# Fitting a Helical Minibinder to a Mixed Surface on a LysR-Family Regulator

The target is a LysR family transcriptional regulator from Streptococcus, and the chain shown may be only one domain of it. Proteins of this family typically bind DNA through a helix-turn-helix near the N-terminus. Every structure and every ranking below is a computed estimate of interface quality; none has been tested by experiment.

Target sequence: MFTNIINLIYFIKIVICNYNLTKATARCHNSQPALSNYIKTIEFEEDITLFFRKKGRLVGLASIGERFYENAKLVISSHEQLTAF

Starting binder sequence: SFREAHEELIRLFMKVVIRIHAFSPAIDRGDPAEEGRRLLGSLQKYHNEFFSLADRNPELARLVPDAVAYVRDQGELGIEAAERHIARKAAEEQ

Predicted structure:
Amino acid sequence: MFTNIINLIYFIKIVICNYNLTKATARCHNSQPALSNYIKTIEFEEDITLFFRKKGRLVGLASIGERFYENAKLVISSHEQLTAF
Amino acid sequence: SFREAHEELIRLFMKVVIRIHAFSPAIDRGDPAEEGRRLLGSLQKYHNEFFSLADRNPELARLVPDAVAYVRDQGELGIEAAERHIARKAAEEQ
Repeated sequence: MFTNIINLIYFIKIVICNYNLTKATARCHNSQPALSNYIKTIEFEEDITLFFRKKGRLVGLASIGERFYENAKLVISSHEQLTAF
Repeated sequence: SFREAHEELIRLFMKVVIRIHAFSPAIDRGDPAEEGRRLLGSLQKYHNEFFSLADRNPELARLVPDAVAYVRDQGELGIEAAERHIARKAAEEQ
């Protein structure tokens, strides 16, 4: 499955945590490998590059990744409104 | 359920966003008309599915007004740009 809301939240957290997967997953049930595999799966299935990498580590957003990040933020507040109940 | 429809709407939104922003690099690479048609078909599919779901669920659409506006405005511009590219490449290939 391309995207569910939880994984979109984690994508945003990677950027906020300056590409530190340990920090981005600190309060989640899933581990770094699961999040890393999710990102790779999206990139493979959609034939896009979301992140730049050096030696397997995420170091920044690629161009499409920046657009993905900006637009993920547009929708994430609706999830927060629903979960505030 | 409402929660399931909300997640589906977000999923469709992100599918559209990816396809909108895939066209600028495809145009720059000079992708052939056939590749452009596949990308445009995919964009139109998800664009139509997004609005079908939003129209059936107006309360959901009201939770994400900026996303609806984005798909409407940028989706329209993206489709037009893609159509121009495809027509140009098709003429070159003949």

The site poses a problem of mixed chemistry. The target offers nonpolar side chains, among them Phe2, Ile5, Phe68, Leu74, Val75 and Leu82, but sets them among the charged Glu46 and Arg67 and the polar Ser63, Asn71 and Ser78. A binder has to cover the first group without leaving the second unsatisfied.

In the starting model, the binder's first helix does most of this work. Its Ile10, Phe13, Met14 and Ile18 meet nonpolar target residues, while its Lys15 and Arg19 form salt bridges with the target's Glu46. The third and fourth helices add a smaller contact area around the target's Leu74, Val75 and Leu82.

## Helix 1 and Helix 4 against Asn71, Leu74 and Val75

The Val17→Ala, Pro25→Glu, Ala67→Leu mutant is thought to leave this binder better able to bind the target. Binder residue 17 touches the target's Asn71 both before and after. Pro25 had no steady partner, whereas Glu25 hydrogen-bonds to the target's Ser63 and rests against Ile64. On helix 4, Ala67 only grazed Val75; Leu67 reaches Leu74, Val75 and Ser78. The binder's His6 loses its contacts with Ser78 and His79. The larger nonpolar side chain at 67 probably helps, but the three replacements came together and the credit cannot yet be divided. All three enter the running best.

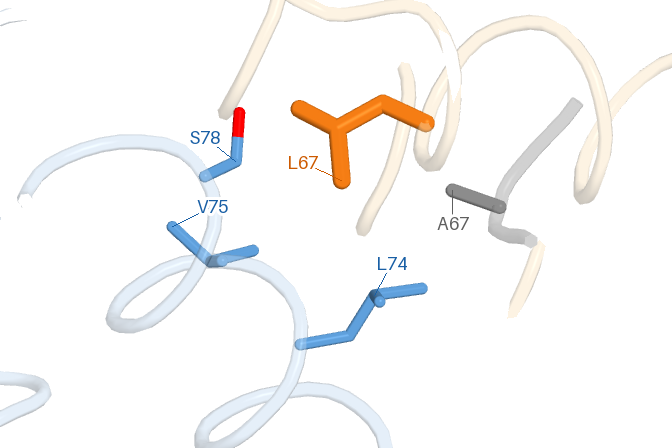
Ala67→Leu in the binder, with the old side chain in gray, the new one in orange and the target's Leu74, Val75 and Ser78 in blue. Here and below, any dashes link polar atoms that lie close in one sampled model; the text follows the consensus of the predictions, so the two can differ.

When Ile10→Val was modeled, the predicted complex with the target was essentially unaffected. Binder residue 10 lies on helix 1 and meets the target's Val75 with either side chain. Valine is slightly smaller but just as nonpolar, which probably explains the tie. Lys15 of the binder loses its contact with the target's Phe2, at no visible cost. The running best keeps Ile10.

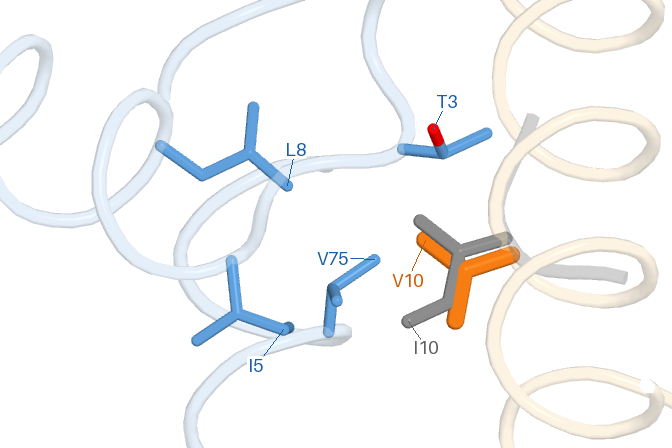
Ile10→Val in the binder, near the target's Thr3, Ile5, Leu8 and Val75.

Consider Ala17→Tyr, which is predicted to worsen binding severely. Ala17 sits against the target's Asn71 in the running best. With tyrosine there, the model settles on no dependable placement of the binder, so no new contacts can be read. Since this is a single replacement, the loss belongs to it, and the likely reason is size: tyrosine is far bulkier than alanine. Ala17 stays.

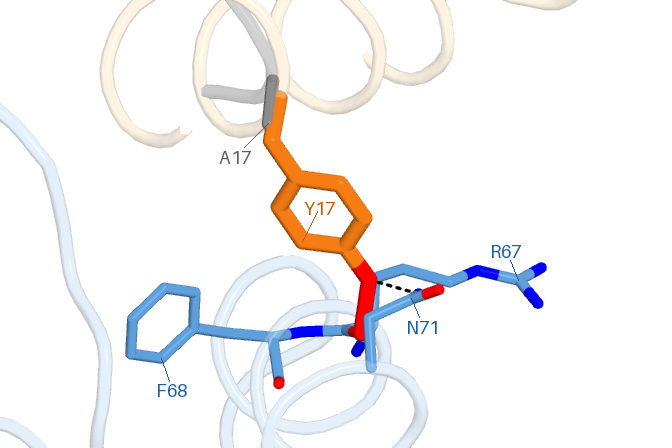
Ala17→Tyr in the binder, near the target's Arg67, Phe68 and Asn71.

Together, Ile10→Ala, Phe13→Glu and Val64→Thr render the binder far less potent, by prediction, at binding the target. Ala10 still touches the target's Val75, and Thr64 now meets Leu82 where Val64 had only grazed Ser78. The clearest change is at 13: Phe13 lay against Asn71, Leu74 and Val75, and Glu13 keeps only marginal contact with them. A charged side chain is a poor match for leucine and valine, so Glu13 is a reasonable suspect, though the mutant does not isolate it. None of the three is carried forward.

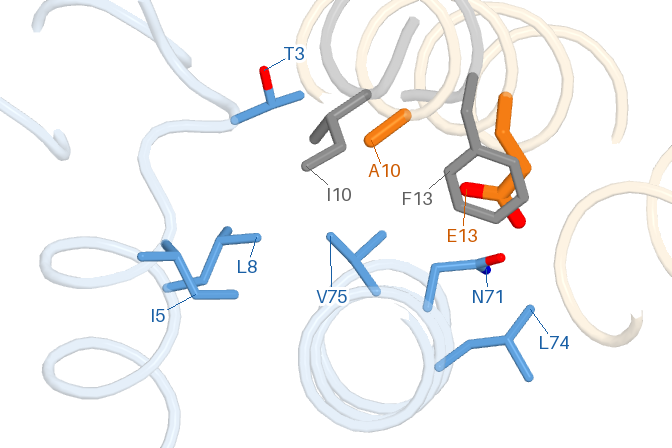
Phe13→Glu and Ile10→Ala in the binder, near the target's Thr3, Ile5, Leu8, Asn71, Leu74 and Val75.

## Helix 1 around Arg67, Phe68 and Asn71

The His21→Gln, Asp66→Phe mutant is thought to leave this binder much less able to bind the target. In the running best, the binder's His21 touches the target's Ile64 and Arg67 and hydrogen-bonds to Asn71, while Asp66, on helix 4, has only slight contact with Leu74 and Gln81. No reliable placement emerges for the mutant, so the model cannot show which replacement does the damage. Both are dropped.

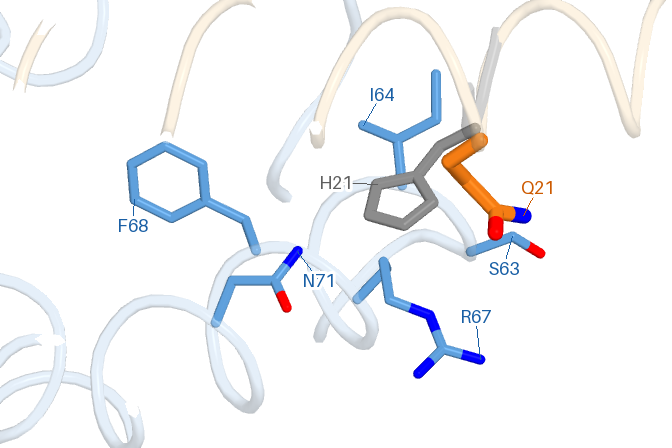
His21→Gln in the binder, near the target's Ser63, Ile64, Arg67, Phe68 and Asn71.

When Met14→Tyr and Asp66→Ala were modeled together, the complex with the target was strongly destabilized, according to the prediction. Met14 of the binder lies against the target's Phe2, Phe68 and Asn71, and Asp66 remains at the margin. Once more the model finds no trustworthy pose. Tyrosine brings a polar hydroxyl to a largely nonpolar neighborhood, which may matter, but Asp66→Ala cannot be excluded as a contributor. Met14 and Asp66 stay.

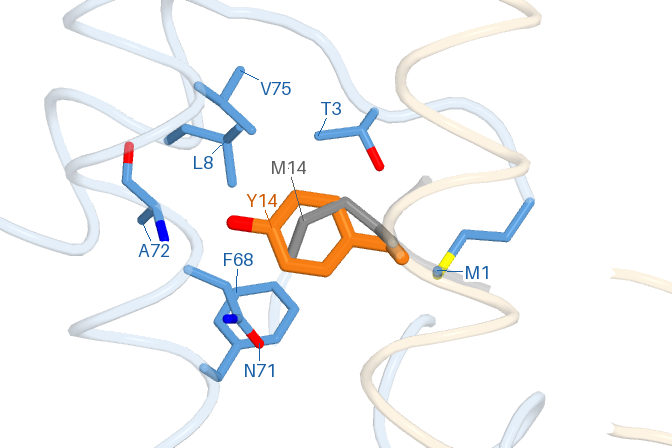
Met14→Tyr in the binder, near the target's Met1, Thr3, Leu8, Phe68, Asn71, Ala72 and Val75.

Consider Ala17→Val with Arg19→Tyr, a pair predicted to worsen binding severely. Val17 restores the starting residue beside the target's Asn71. Arg19 forms a salt bridge with the target's Glu46, and tyrosine, having no positive charge, cannot replace it. That loss is a plausible cause, but the pose is again undependable and the two replacements are not separated. The running best is unchanged.

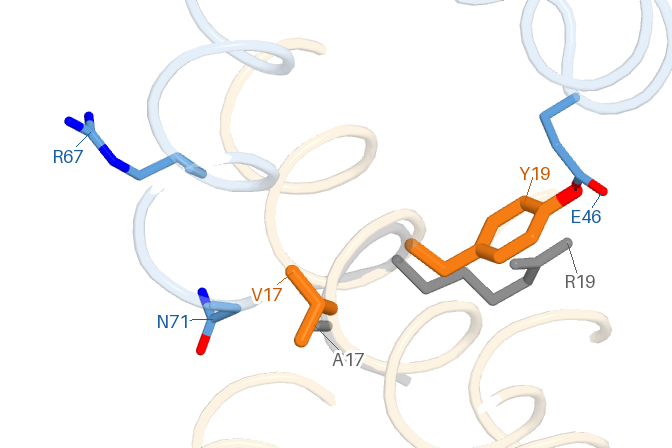
Ala17→Val and Arg19→Tyr in the binder, near the target's Glu46, Arg67 and Asn71.

His21→Asn renders the binder more potent, by prediction, at binding the target. The smaller Asn21 gives up the contact with the target's Ile64 but keeps both the one with Arg67 and the hydrogen bond to Asn71. A compact polar side chain seems sufficient here, and perhaps preferable beside the positive charge of Arg67. Elsewhere the binder's Met14 exchanges Phe2 for Leu8, and Lys15 loses its packing against Glu46. Asn21 joins the running best.

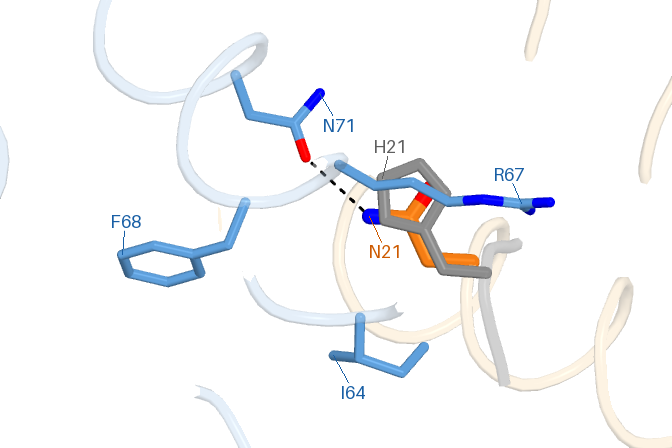
His21→Asn in the binder, near the target's Ile64, Arg67, Phe68 and Asn71.

## Glu46 and the Binder's Second Helix

The Ile10→Ala, Arg19→Leu mutant is thought to leave this binder far less able to bind the target. Ala10 still touches the target's Val75, but Leu19 has no steady partner, and the salt bridge from Arg19 to Glu46 is gone. The hydrogen bonds to Asn71 from the binder's Asn21 and Tyr70 also disappear, while Phe2 and His6 of the binder gain contacts that do not compensate. The lost charge pairing probably contributes; how much Ala10 adds is unknown. Neither replacement is kept.

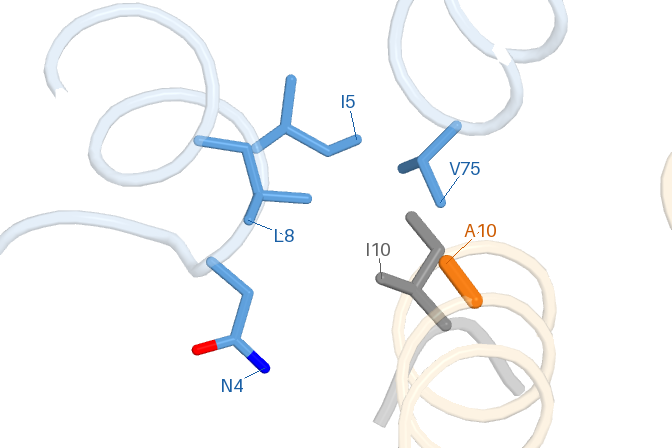
Ile10→Ala in the binder, near the target's Asn4, Ile5, Leu8 and Val75.

When Ser52→Ala was modeled, the predicted complex with the target was about as stable as before. Residue 52 lies on the binder's second helix and has no steady target contact as either serine or alanine, which fits the result. The running best retains Ser52.

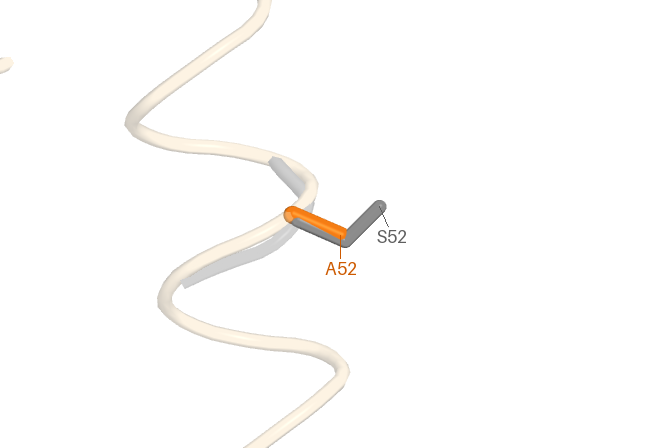
Ser52→Ala in the binder, with no target residue close enough to be drawn.

## Leu67, Met14 and Their Nonpolar Neighbors

Consider Leu67→Ala, which is predicted to worsen binding. Leu67 of the binder spans the target's Leu74, Val75 and Ser78; Ala67 keeps only Val75. The shorter side chain probably covers too little nonpolar surface. This replacement stands alone, so it supports leucine at 67 directly, as the earlier three-part mutant could not. Leu67 stays.

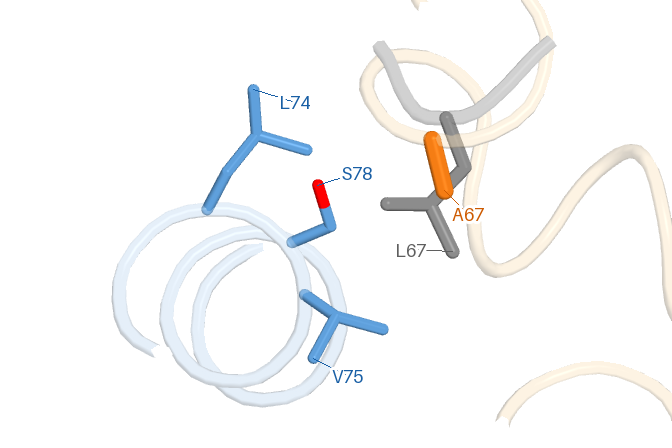
Leu67→Ala in the binder, near the target's Leu74, Val75 and Ser78.

Met14→Phe renders the binder neither more nor less potent, by prediction, at binding the target. Phe14 keeps the contacts with the target's Leu8, Phe68 and Asn71 and adds Phe2, Ala72 and Val75. The longer list brings no predicted gain, and the contacts do not say why. Both side chains are large and nonpolar, which may be what counts. Met14 remains.

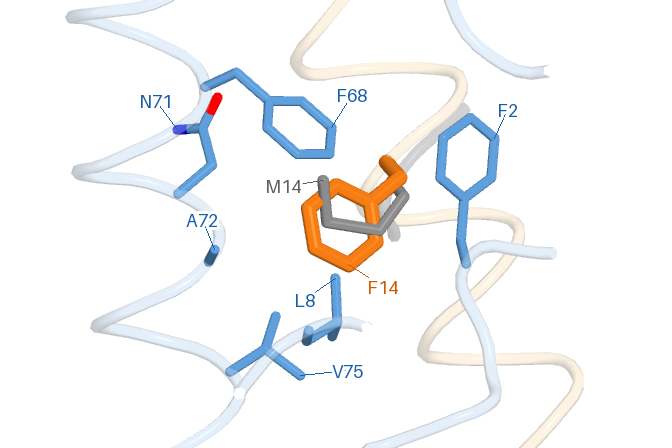
Met14→Phe in the binder, near the target's Phe2, Leu8, Phe68, Asn71, Ala72 and Val75.

The Ala22→Val, Lys45→Gly mutant is thought to leave this binder better able to bind the target. Ala22, on helix 1, had slight contact with the target's Ile64; Val22 has slight contact with Ile64 and Ile48. Residue 45, on helix 2, touches nothing on the target before or after. The binder's Met14 returns to Phe2, and Lys15 again packs against Glu46. These shifts are too modest to explain the gain fully, and the two replacements are never separated. Both are carried forward.

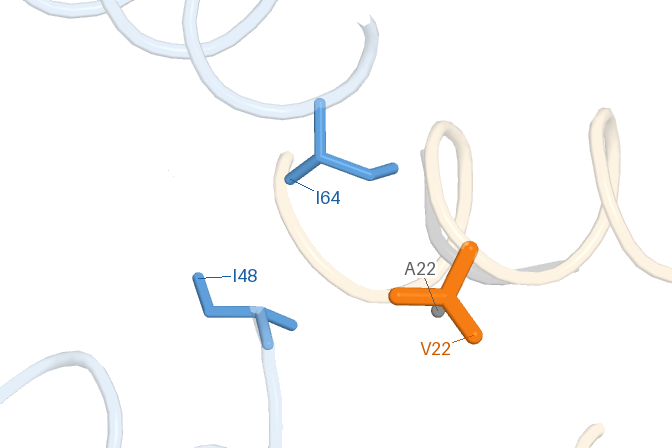
Ala22→Val in the binder, near the target's Ile48 and Ile64.

When Ile10→Met, Met14→Phe and Ala17→Gln were modeled together, the complex with the target was strongly destabilized, according to the prediction. Met10 adds the target's Thr3 to Val75, Phe14 gains neighbors as before, and Gln17 still touches Asn71. Yet hydrogen bonds to the target from the binder's Asn21, Ser24 and Tyr70 are lost. Phe14 alone was neutral in an earlier background, so suspicion falls on Met10, Gln17 or the combination. The running best stands.

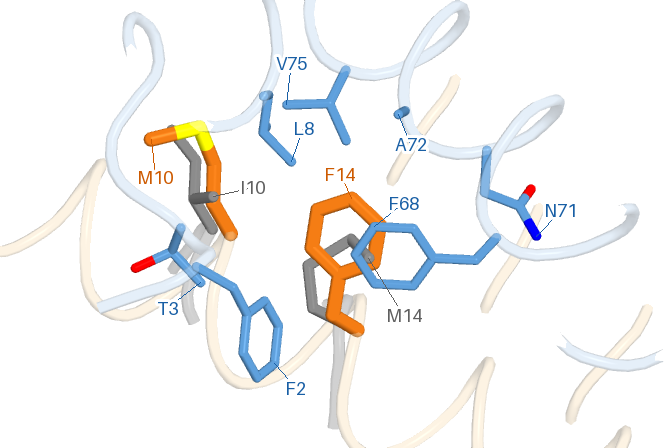
Met14→Phe and Ile10→Met in the binder, near the target's Phe2, Thr3, Leu8, Phe68, Asn71, Ala72 and Val75.

## The Edges of Helix 1, from Thr3 to Arg67

Consider Glu7→Tyr with Lys15→Arg, a pair predicted to worsen binding. Tyr7 keeps the binder's contact with the target's Thr3. Arg15 keeps the salt bridge with Glu46 but loses the packing that Lys15 had against Glu46 and Phe2. Preserving charge may therefore not be enough at 15, although the pair leaves the blame undivided. Glu7 and Lys15 stay.

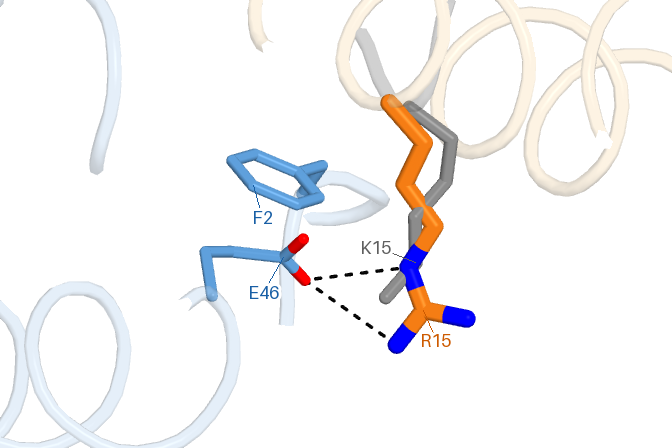
Lys15→Arg in the binder, near the target's Phe2 and Glu46.

Ser24→Asp renders the binder neither more nor less potent, by prediction, at binding the target. Ser24 hydrogen-bonds to the target's Arg67; Asp24, being negatively charged, forms a salt bridge with it. Asn21 of the binder also gains a hydrogen bond to Arg67. The stronger-looking pairing earns no predicted advantage, and the contacts do not explain why. Ser24 is kept.

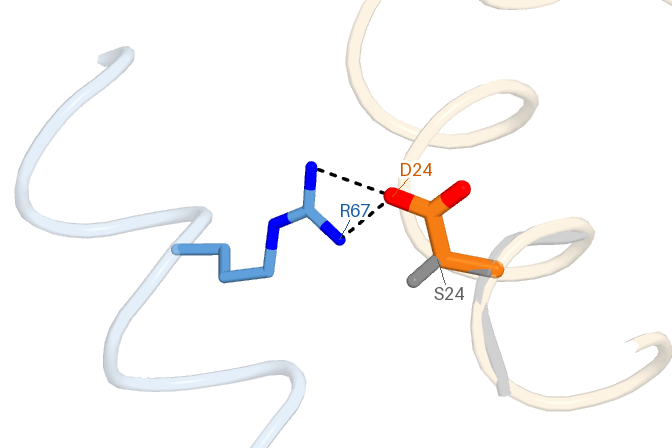
Ser24→Asp in the binder, near the target's Arg67.

The Ile10→Val mutant, now built on the improved background, is thought to leave this binder just as able to bind the target. Val10 again rests against the target's Val75, as Ile10 does. The earlier tie repeats, which suggests that either branched nonpolar side chain serves. Ile10 remains.

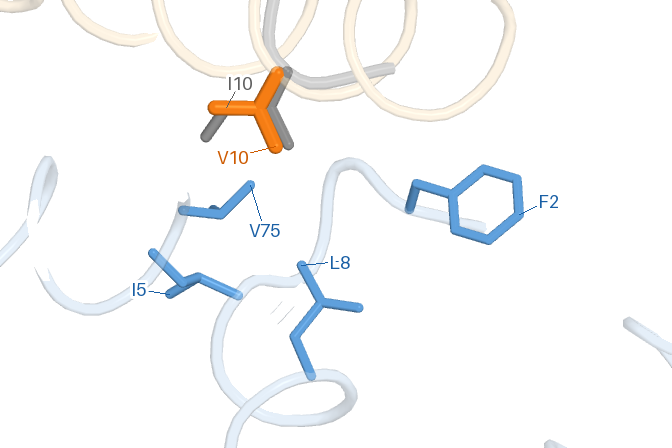
Ile10→Val in the improved binder, near the target's Phe2, Ile5, Leu8 and Val75.

When Glu7→Arg, Glu25→Ile and Leu67→Ala were modeled together, the complex with the target was strongly destabilized, according to the prediction, and the binder adopted a different pose. Arg7 loses the target's Thr3. Ile25 exchanges the hydrogen bond to Ser63 for contacts with Met1, Ile48 and Phe68. Ala67 now touches Leu82, and its backbone hydrogen-bonds to Gln81. Leu67→Ala was harmful alone, so it probably contributes, but the shares of the other two are unknown. All three are set aside.

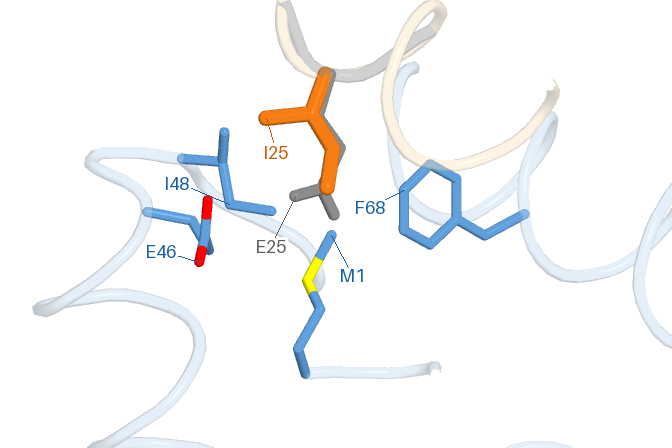
Glu25→Ile in the binder, with the old binder laid onto the new pose, near the target's Met1, Glu46, Ile48 and Phe68.

Consider Glu7→Trp with Ser24→Trp, a pair predicted to leave binding about the same. Trp7 keeps the binder's contact with the target's Thr3. Trp24 has no steady partner, so the hydrogen bond from Ser24 to Arg67 is lost without a predicted net penalty. That bond may be dispensable, or Trp7 may offset its loss. Neither tryptophan is adopted.

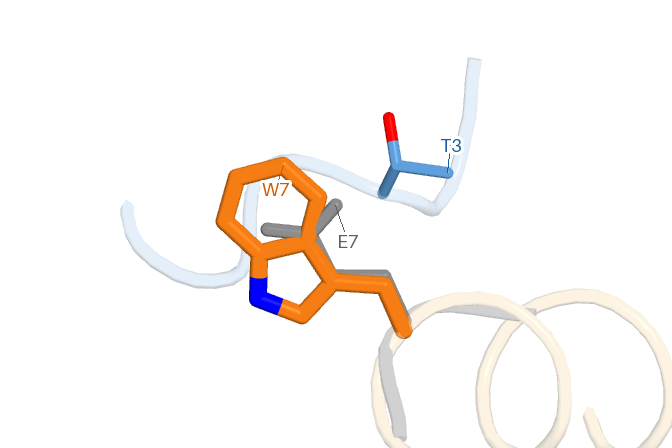
Glu7→Trp in the binder, near the target's Thr3.

## The Assembled Interface

The overall best is therefore the mutant that added Val22 and Gly45. It carries Ala17, Asn21, Val22, Glu25, Gly45 and Leu67, and is predicted to be a far better binder than the starting design.

Final binder sequence: SFREAHEELIRLFMKVAIRINVFSEAIDRGDPAEEGRRLLGSLQGYHNEFFSLADRNPELARLVPDLVAYVRDQGELGIEAAERHIARKAAEEQ

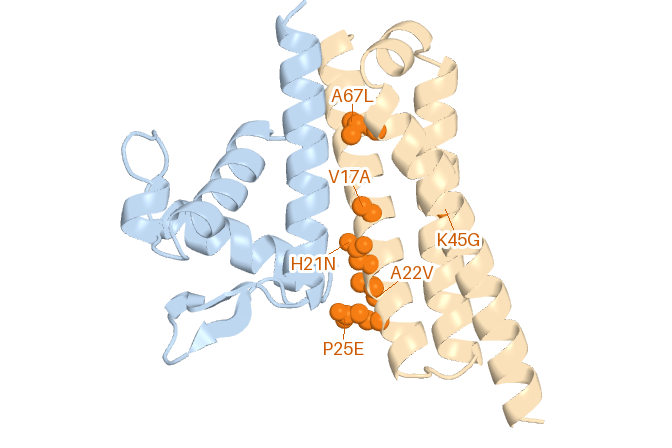
The whole final complex, with the target in pale blue, the binder in pale orange and the side chains that differ from the start as orange spheres.

## What This Target Wants from a Binder

The predictions favor a first helix that carries most of the interface, with a nonpolar face toward the target's Phe2, Phe68, Leu74 and Val75. Position 10 accepts isoleucine or valine, and position 14 methionine or phenylalanine. Phe13 looks valuable, though its replacement by glutamate was tested only in company. Position 67, on helix 4, favors leucine over alanine, the best-isolated lesson about nonpolar coverage.

Beside the target's Asn71, position 17 favors a small residue: alanine serves, and tyrosine alone is predicted to be very damaging. Valine and glutamine there appear only in poor combinations. At 21, asparagine is favored over histidine.

Facing the target's Glu46, the safest choice is to keep Arg19 and Lys15, since every mutant that altered either was predicted to be worse, though always with a second replacement present. Glu25 fits well near Ser63, but its own share is unproven, as are those of Val22 and Gly45. Position 24 appears tolerant, and Ser52 lies outside the interface.

What the predictions advise against is bulk at 17 and a shortened side chain at 67. More tentatively, they also caution against charge at 13 and the loss of positive charge at 19. They also show that a longer list of contacts, as with Phe14 or Asp24, need not mean better predicted binding.